Design review of a minibinder against Cas1

The target is the CRISPR-associated endonuclease Cas1 from Staphylococcaceae.

Target sequence, which may cover only part of the protein: MAWRIVYVSEVNRLSLNLNSLKIVKGDDEYKIPLNDIFALVIEDLTVTVTTRLLIELSDYNILVIFCNQKHLPECLLQPISGHYRQYSQTRQQLDWERTEKEVLWKLIVKQKN

Starting minibinder: SVELEARLLDEQPIRPRGQPRRLRVYRAREVGEPREFTLLVIQPADSDDPADAPVVPLDSDREPSDVIVIQ

In silico complex, binder last:
Amino acid sequence: MAWRIVYVSEVNRLSLNLNSLKIVKGDDEYKIPLNDIFALVIEDLTVTVTTRLLIELSDYNILVIFCNQKHLPECLLQPISGHYRQYSQTRQQLDWERTEKEVLWKLIVKQKN
Amino acid sequence: SVELEARLLDEQPIRPRGQPRRLRVYRAREVGEPREFTLLVIQPADSDDPADAPVVPLDSDREPSDVIVIQ
Repeated sequence: MAWRIVYVSEVNRLSLNLNSLKIVKGDDEYKIPLNDIFALVIEDLTVTVTTRLLIELSDYNILVIFCNQKHLPECLLQPISGHYRQYSQTRQQLDWERTEKEVLWKLIVKQKN
Repeated sequence: SVELEARLLDEQPIRPRGQPRRLRVYRAREVGEPREFTLLVIQPADSDDPADAPVVPLDSDREPSDVIVIQ
């Protein structure tokens, strides 16, 4: 019953292996079932990614986040046909209209226990 | 101005190419609204400037269970 955010940096290759994300880093190999993934953050600009993987991530409604040269989030890959619409449409409109100039947000941080 | 109430779910130090960053995951909602969502925030480890904290809303009714960092 995992629902994971996967962050990868300084990895060589991302590909699909059956129903899993396969991550190659040097001599190491990691496999994470796509059913366990909520979002994938791809930090590096030089990693090799197969288009088959991207399509399968889209079919699983996994949000893919790419980072810029400052290692901060820059853009998203979203499914065209996915129904991530109700929350995301509302938030995207608010983000487009407000986030760059006028959004102030206040974090009320509660301790995780 | 949009005010958010948020609780921290996870925090991981990350060091892409040796540059320290902080990855934080929050469960958040807009003040006065019942709907919750997940926020992913990656920012420089030594920065508290909100302008340097791009916020990525993640649309899910479920809370994420953990963060896997491969670096």

All structures and binding outcomes described here come from computation, and none has been measured.

The first candidate carries R21K, which is predicted to be tolerated, so the starting design remains the reference, the best design so far. Binder Arg21, in the second strand, rests against target His71 and hydrogen-bonds to the backbone of target Lys70. Lysine keeps the positive charge and the histidine contact but gives up the hydrogen bond. That bond may matter little, or new contacts elsewhere with target Trp105 and Lys106 may offset its loss.

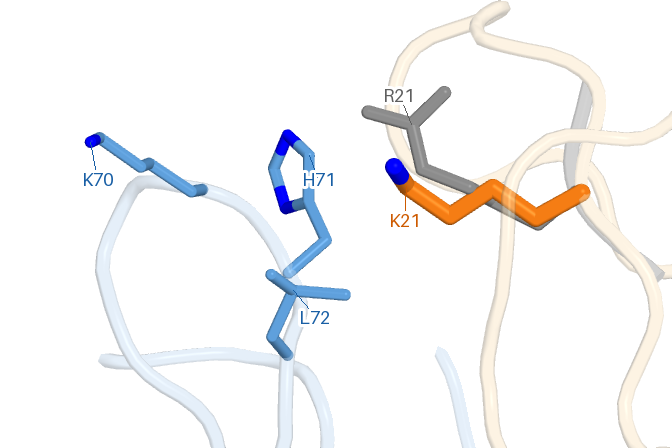
R21K beside target Lys70, His71 and Leu72, with the old side chain in gray, the new one in orange and target residues in blue. Each close-up shows one of several predicted models, with close polar atoms joined by dashes; the text goes by what most predictions agree on, which may be fewer bonds.

R17G leaves predicted binding about the same and is not kept. From a binder loop, Arg17 forms a salt bridge with target Asp44, lies against target Glu10 and His71, and makes a backbone hydrogen bond to that glutamate. Glycine retains only a glancing contact with His71, so these interactions appear dispensable, however convincing they look.

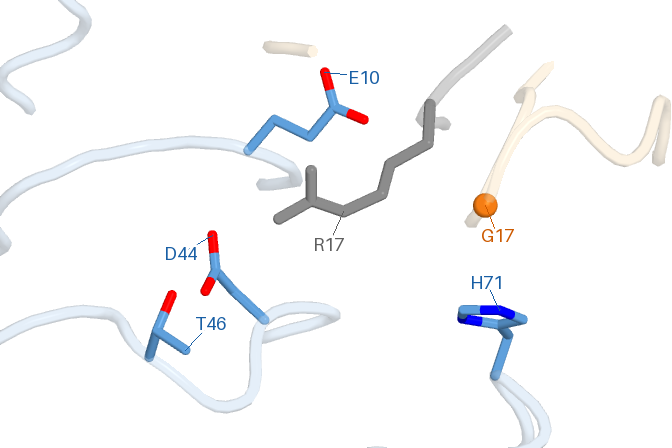
R17G with target Glu10, Asp44, Thr46 and His71.

With Q71W, the modelled interface deteriorates, and the mutation is dropped. The binder's C-terminal Gln71 only grazes target Tyr7, Ser9 and Lys25. Tryptophan does no more, although neighboring binder Ile70 gains a contact with target Val8. The contacts do not explain the decline; one possibility is that a large ring is a liability where it finds no surface to cover.

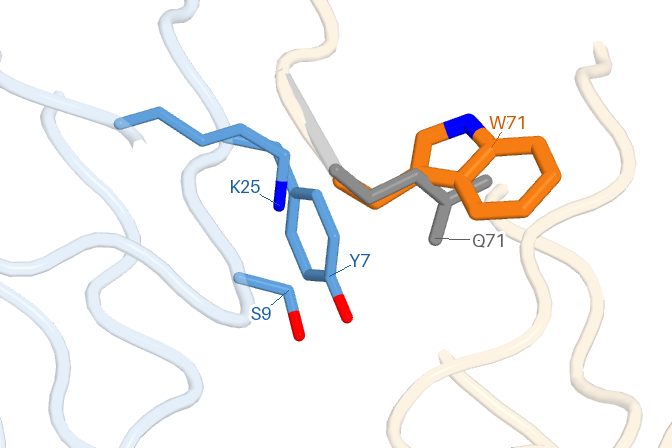
Q71W near target Tyr7, Ser9 and Lys25.

V2P is predicted to be tolerated, and the reference stands. Binder Val2 brushes target Val103 and Trp105, while proline brushes target Lys106 instead. Proline restricts the backbone, which probably costs little in such a loosely engaged terminal loop.

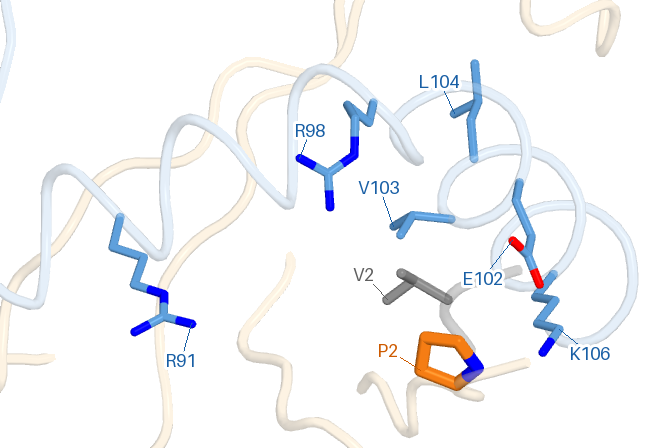
V2P near target Val103, Leu104 and Lys106.

Q19M makes no appreciable difference to predicted binding and is set aside. Glutamine and methionine both lean on target His71 from this binder loop. They have similar reach, and the result suggests that the polar amide is not needed for the contact.

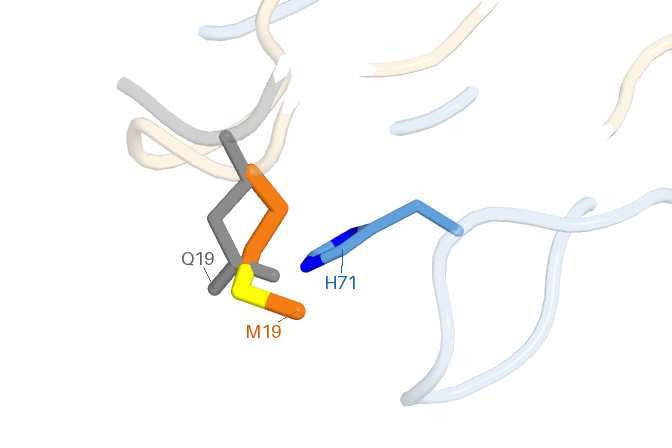
Q19M next to target His71.

The V55Y candidate is predicted to bind about as well as the reference and does not replace it. Binder Val55, in the fourth strand, sits against target Trp105, whereas tyrosine only skims target Ile5, Val109 and Lys110. The binder also adopts a different pose, so this tie says little about whether tyrosine fits the original site.

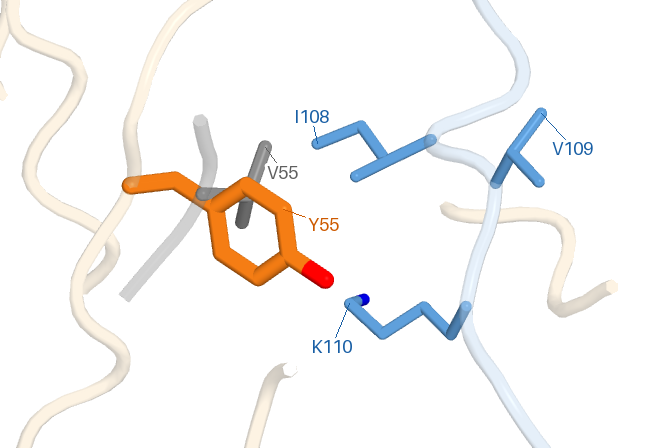
V55Y with target Ile108, Val109 and Lys110, the old binder superimposed on the new pose.

R7T is predicted to be neutral and is not adopted. Arg7, in the binder's first strand, has a marginal contact with target Lys110, and threonine has no lasting contact at all. Elsewhere, binder Ala51 meets target Trp105 and binder Asp59 hydrogen-bonds to the backbone of target Tyr87, without a net benefit.

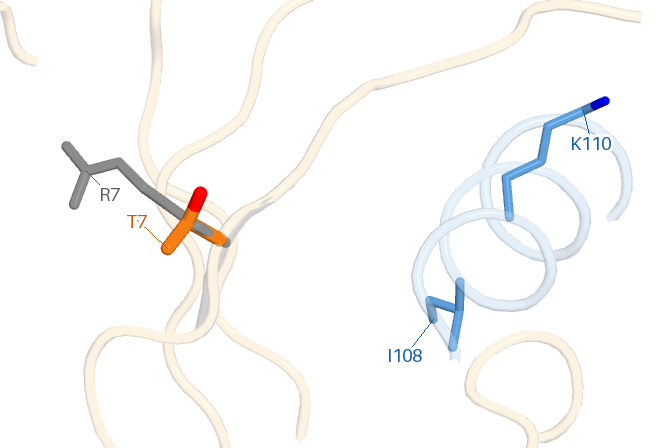
R7T near target Ile108 and Lys110.

I70W is predicted to weaken binding, so isoleucine stays. Binder Ile70, in the fifth strand, pairs its backbone with target Tyr7 and Ser9 and sets its side chain against target Ile23 and Tyr30. Tryptophan preserves all of this and also reaches target Val6, Val8 and Ile32. Touching more residues need not mean fitting better, and the bulky ring may crowd a hydrophobic patch that isoleucine already suits.

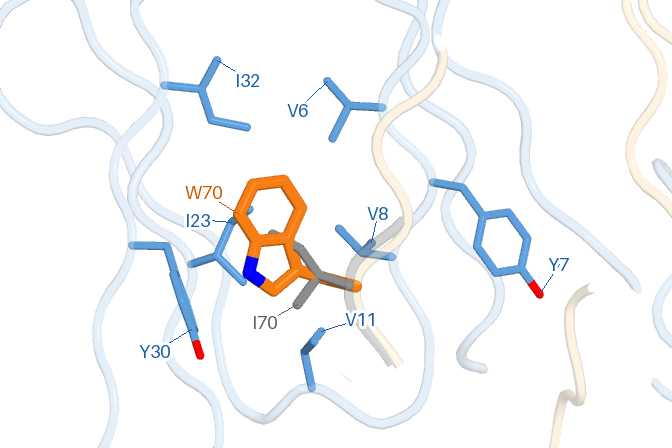
I70W among target Val6, Tyr7, Val8, Ile23, Tyr30 and Ile32.

S65V is predicted to impair binding and is discarded. Binder Ser65, in a loop, lies against target Trp3, pairs backbone to backbone with it, and adds a side-chain hydrogen bond to its backbone. Valine has no hydroxyl for that added bond, which plausibly accounts for the decline. The salt bridge from binder Arg17 to target Asp44 also disappears, but R17G has already removed that without evident cost.

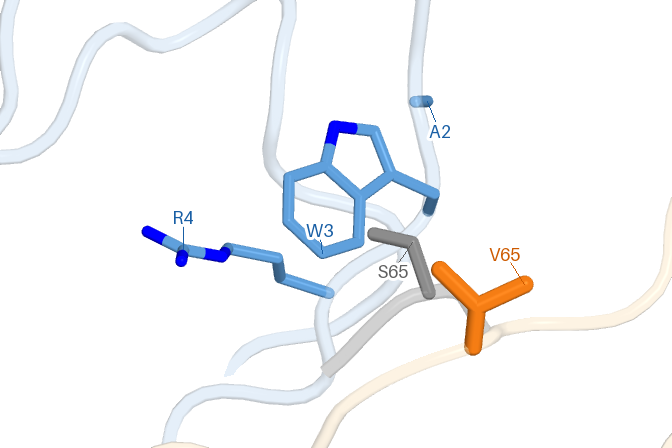
S65V beside target Ala2, Trp3 and Arg4.

D59Y is predicted to strengthen binding, and this candidate becomes the reference. Asp59, in a binder loop, has no consistent partner, while tyrosine lies against Gln92 and Gln93 on a target helix. In addition, binder Phe37 meets target Trp96, the backbone of binder Pro57 hydrogen-bonds to target Gln93, and binder Ser65 touches target Ala2. A broad ring with a polar tip suits a glutamine-rich surface, and it may help seat the surrounding binder against the helix.

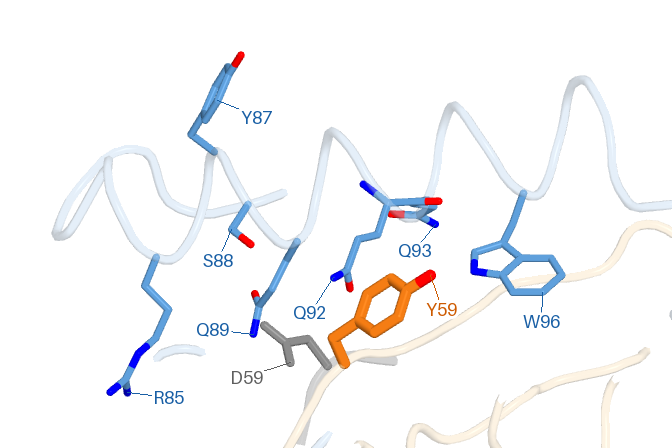
D59Y with target Arg85, Gln89, Gln92, Gln93 and Trp96.

On this new reference, D66S is predicted to diminish binding and is rejected. Binder loop residue Asp66 lies against target Arg4 in a salt bridge and pairs its backbone with target Ile5. Serine keeps the pairing but offers the arginine only a hydrogen bond, which suggests that the negative charge matters. Binder Phe37 and Ser65 also lose some packing, which may contribute.

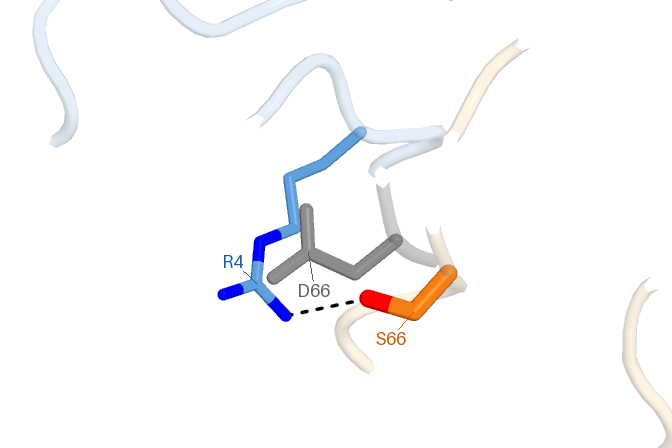
D66S next to target Arg4.

R62K is predicted to be damaging, and arginine is retained. Both side chains rest on target Trp3 from a binder loop, but arginine's flat guanidinium group may suit the indole ring better than lysine's amine does. Nearby, binder Ser65 loses its packing against target Ala2 and Trp3. New contacts from the binder's N-terminal segment to target Lys106 and Lys110 apparently fail to compensate.

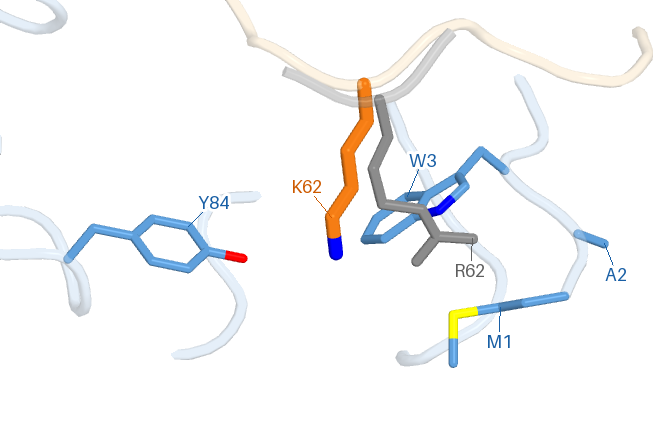
R62K with target Met1, Ala2, Trp3 and Tyr84.

With I42W, the modelled interface improves, and the reference now carries D59Y+I42W. Ile42, in the binder's third strand, contacts target Tyr7 and Pro73. Tryptophan keeps Pro73 and exchanges Tyr7 for target Val41 and Leu72, probably filling this nonpolar site more fully. Binder Arg21, Leu40 and Leu58 gain contacts with target Leu72, Ile5 and Leu76, respectively. The gain comes despite lost hydrogen bonds from binder Arg17 to target Glu10 and from binder Gln19 to target His71.

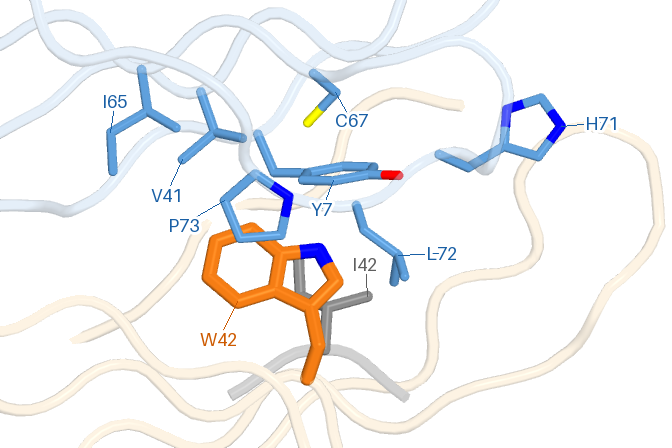
I42W among target Tyr7, Val41, Ile65, Leu72 and Pro73.

W42S is predicted to weaken binding severely, so tryptophan stays. The small, polar serine keeps none of the ring's contacts with target Val41, Leu72 and Pro73. Binder Arg21 also loses target Leu72, and binder Arg17 loses target Asp44 and His71 while regaining its bond to Glu10. Across serine, isoleucine and tryptophan, the predictions suggest that this site rewards hydrophobic bulk.

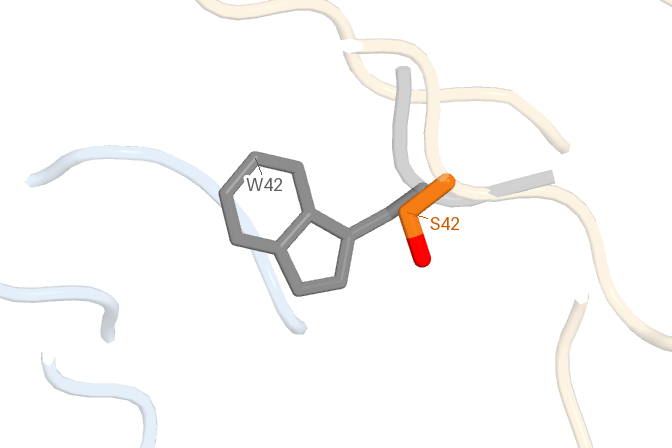
W42S with the old binder superimposed on the new pose and no target residue near enough to draw.

Under L40Y, the modelled interface deteriorates sharply, and the reference is unchanged. Binder Leu40, also in the third strand, touches target Ile5, and tyrosine extends to target Ile65 as well. Binder Ser60 loses target Trp3, and the salt bridge of binder Arg17 goes, but the contacts alone hardly explain so large a decline. A rigid ring with a hydroxyl may fit poorly between these aliphatic side chains.

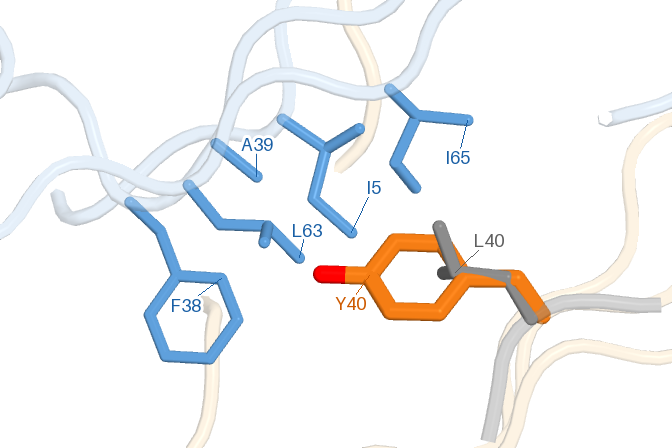
L40Y among target Ile5, Phe38, Ala39, Leu63 and Ile65.

L39R is predicted to be tolerated but is not carried forward. Leu39, in the same binder strand, lies against target Trp96, and arginine meets target Trp105 instead. Its long chain and flat charged tip are well suited to an aromatic face, so one tryptophan contact may simply substitute for another.

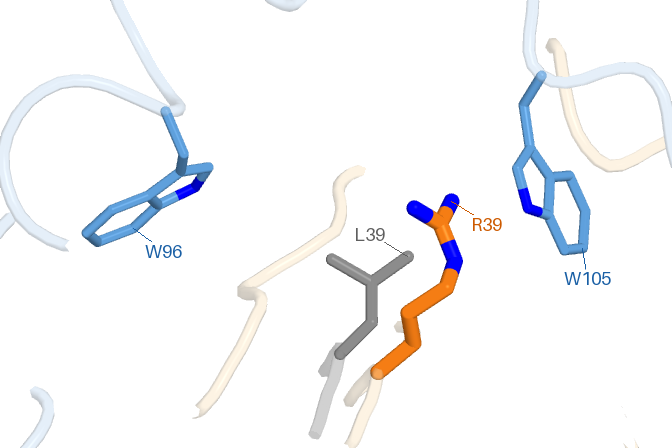
L39R with target Trp96 and Trp105.

At the same position, L39T is predicted to impair binding and is dropped. Threonine keeps only a faint contact with target Trp96 and finds no replacement. Both mutations at binder position 39 lose the salt bridge to target Asp44, so that loss cannot distinguish them. Reach is the likelier explanation, since leucine and arginine each engage a target tryptophan and the shorter threonine scarcely does.

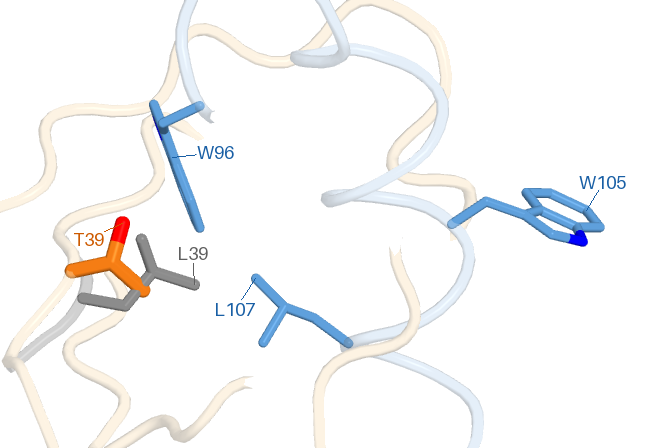
L39T with target Trp96, Trp105 and Leu107.

Predicted binding holds steady with R35L, and the reference is kept. Binder Arg35, in a loop, sits close to the similarly charged target Arg85. Leucine removes that pairing and only grazes target Arg85 and Gln92. Either the repulsion is mild, or its relief is offset by contacts lost elsewhere with target Trp3, Ile5 and Asp44.

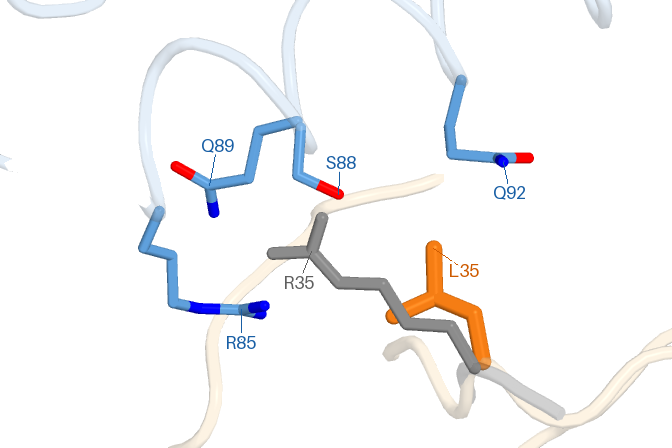
R35L near target Arg85, Ser88, Gln89 and Gln92.

L40M is predicted to be tolerated, without displacing the reference. Methionine keeps leucine's contact with target Ile5 and adds target Ile65, while binder Trp42 loses target Val41 and binder Arg17 loses its salt bridge. Tyrosine reaches the same isoleucines and fares far worse, which suggests that this position needs a nonpolar side chain able to adapt to the available space.

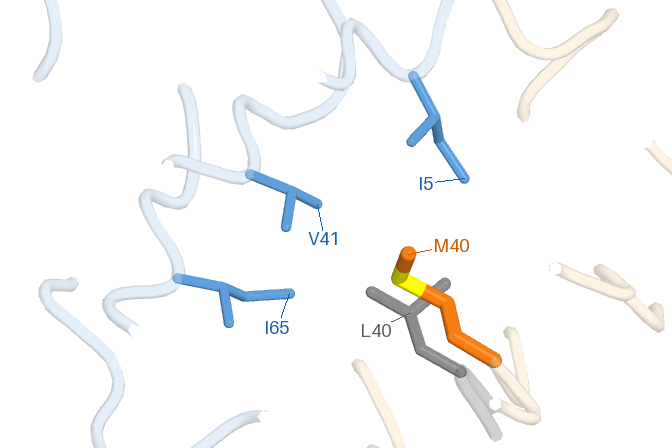
L40M beside target Ile5, Val41 and Ile65.

The best design overall carries D59Y+I42W. It is predicted to bind far better than the starting design, and its interface is modelled with confidence. In this complex, binder Tyr59 lies against and hydrogen-bonds with target Gln89 and Gln92, and binder Asp61 forms a salt bridge with target Arg85.

Final sequence: SVELEARLLDEQPIRPRGQPRRLRVYRAREVGEPREFTLLVWQPADSDDPADAPVVPLYSDREPSDVIVIQ

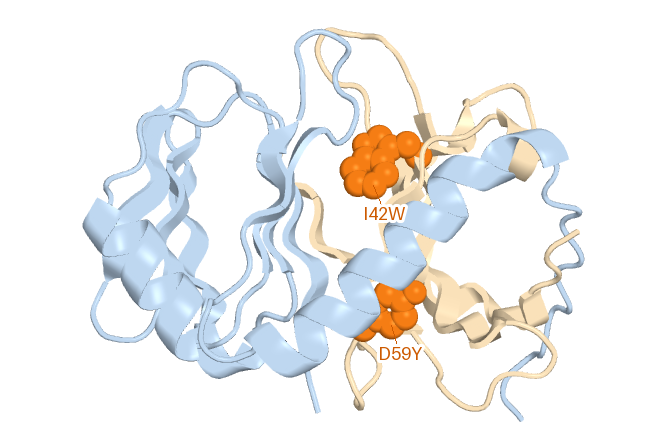
The whole final complex, with the target in pale blue, the binder in pale orange and the side chains introduced by D59Y+I42W as orange spheres.

For this target, the predictions favor a binder that pairs its backbone along the target's N-terminal segment, as binder Ser65, Asp66, Ile68 and Ile70 do with target Trp3, Ile5, Tyr7 and Ser9. The side chains in and around this stretch matter too. The favored binder residues are arginine at 62 against target Trp3, a small hydrogen-bonding residue at 65, an acid at 66 facing target Arg4, and a medium-sized hydrophobe at 70.

Across the rest of the binder, the predictions favor a large aromatic at 42 against target Val41, Leu72 and Pro73, and tyrosine at 59 against the glutamines of the target helix. Binder position 40 suits leucine or methionine, and 39 appears to need enough length to reach target Trp96 or Trp105. Binder Val56 and Leu58 add nonpolar contacts around target Ile65, though neither is tested by mutation, while positions 2, 7, 17, 19, 21 and 35 each accept the one substitution tried. The predictions argue most strongly against serine at 42 and tyrosine at 40, and also against tryptophan at 70 or 71, threonine at 39, lysine at 62, and removing the hydroxyl at 65 or the charge at 66.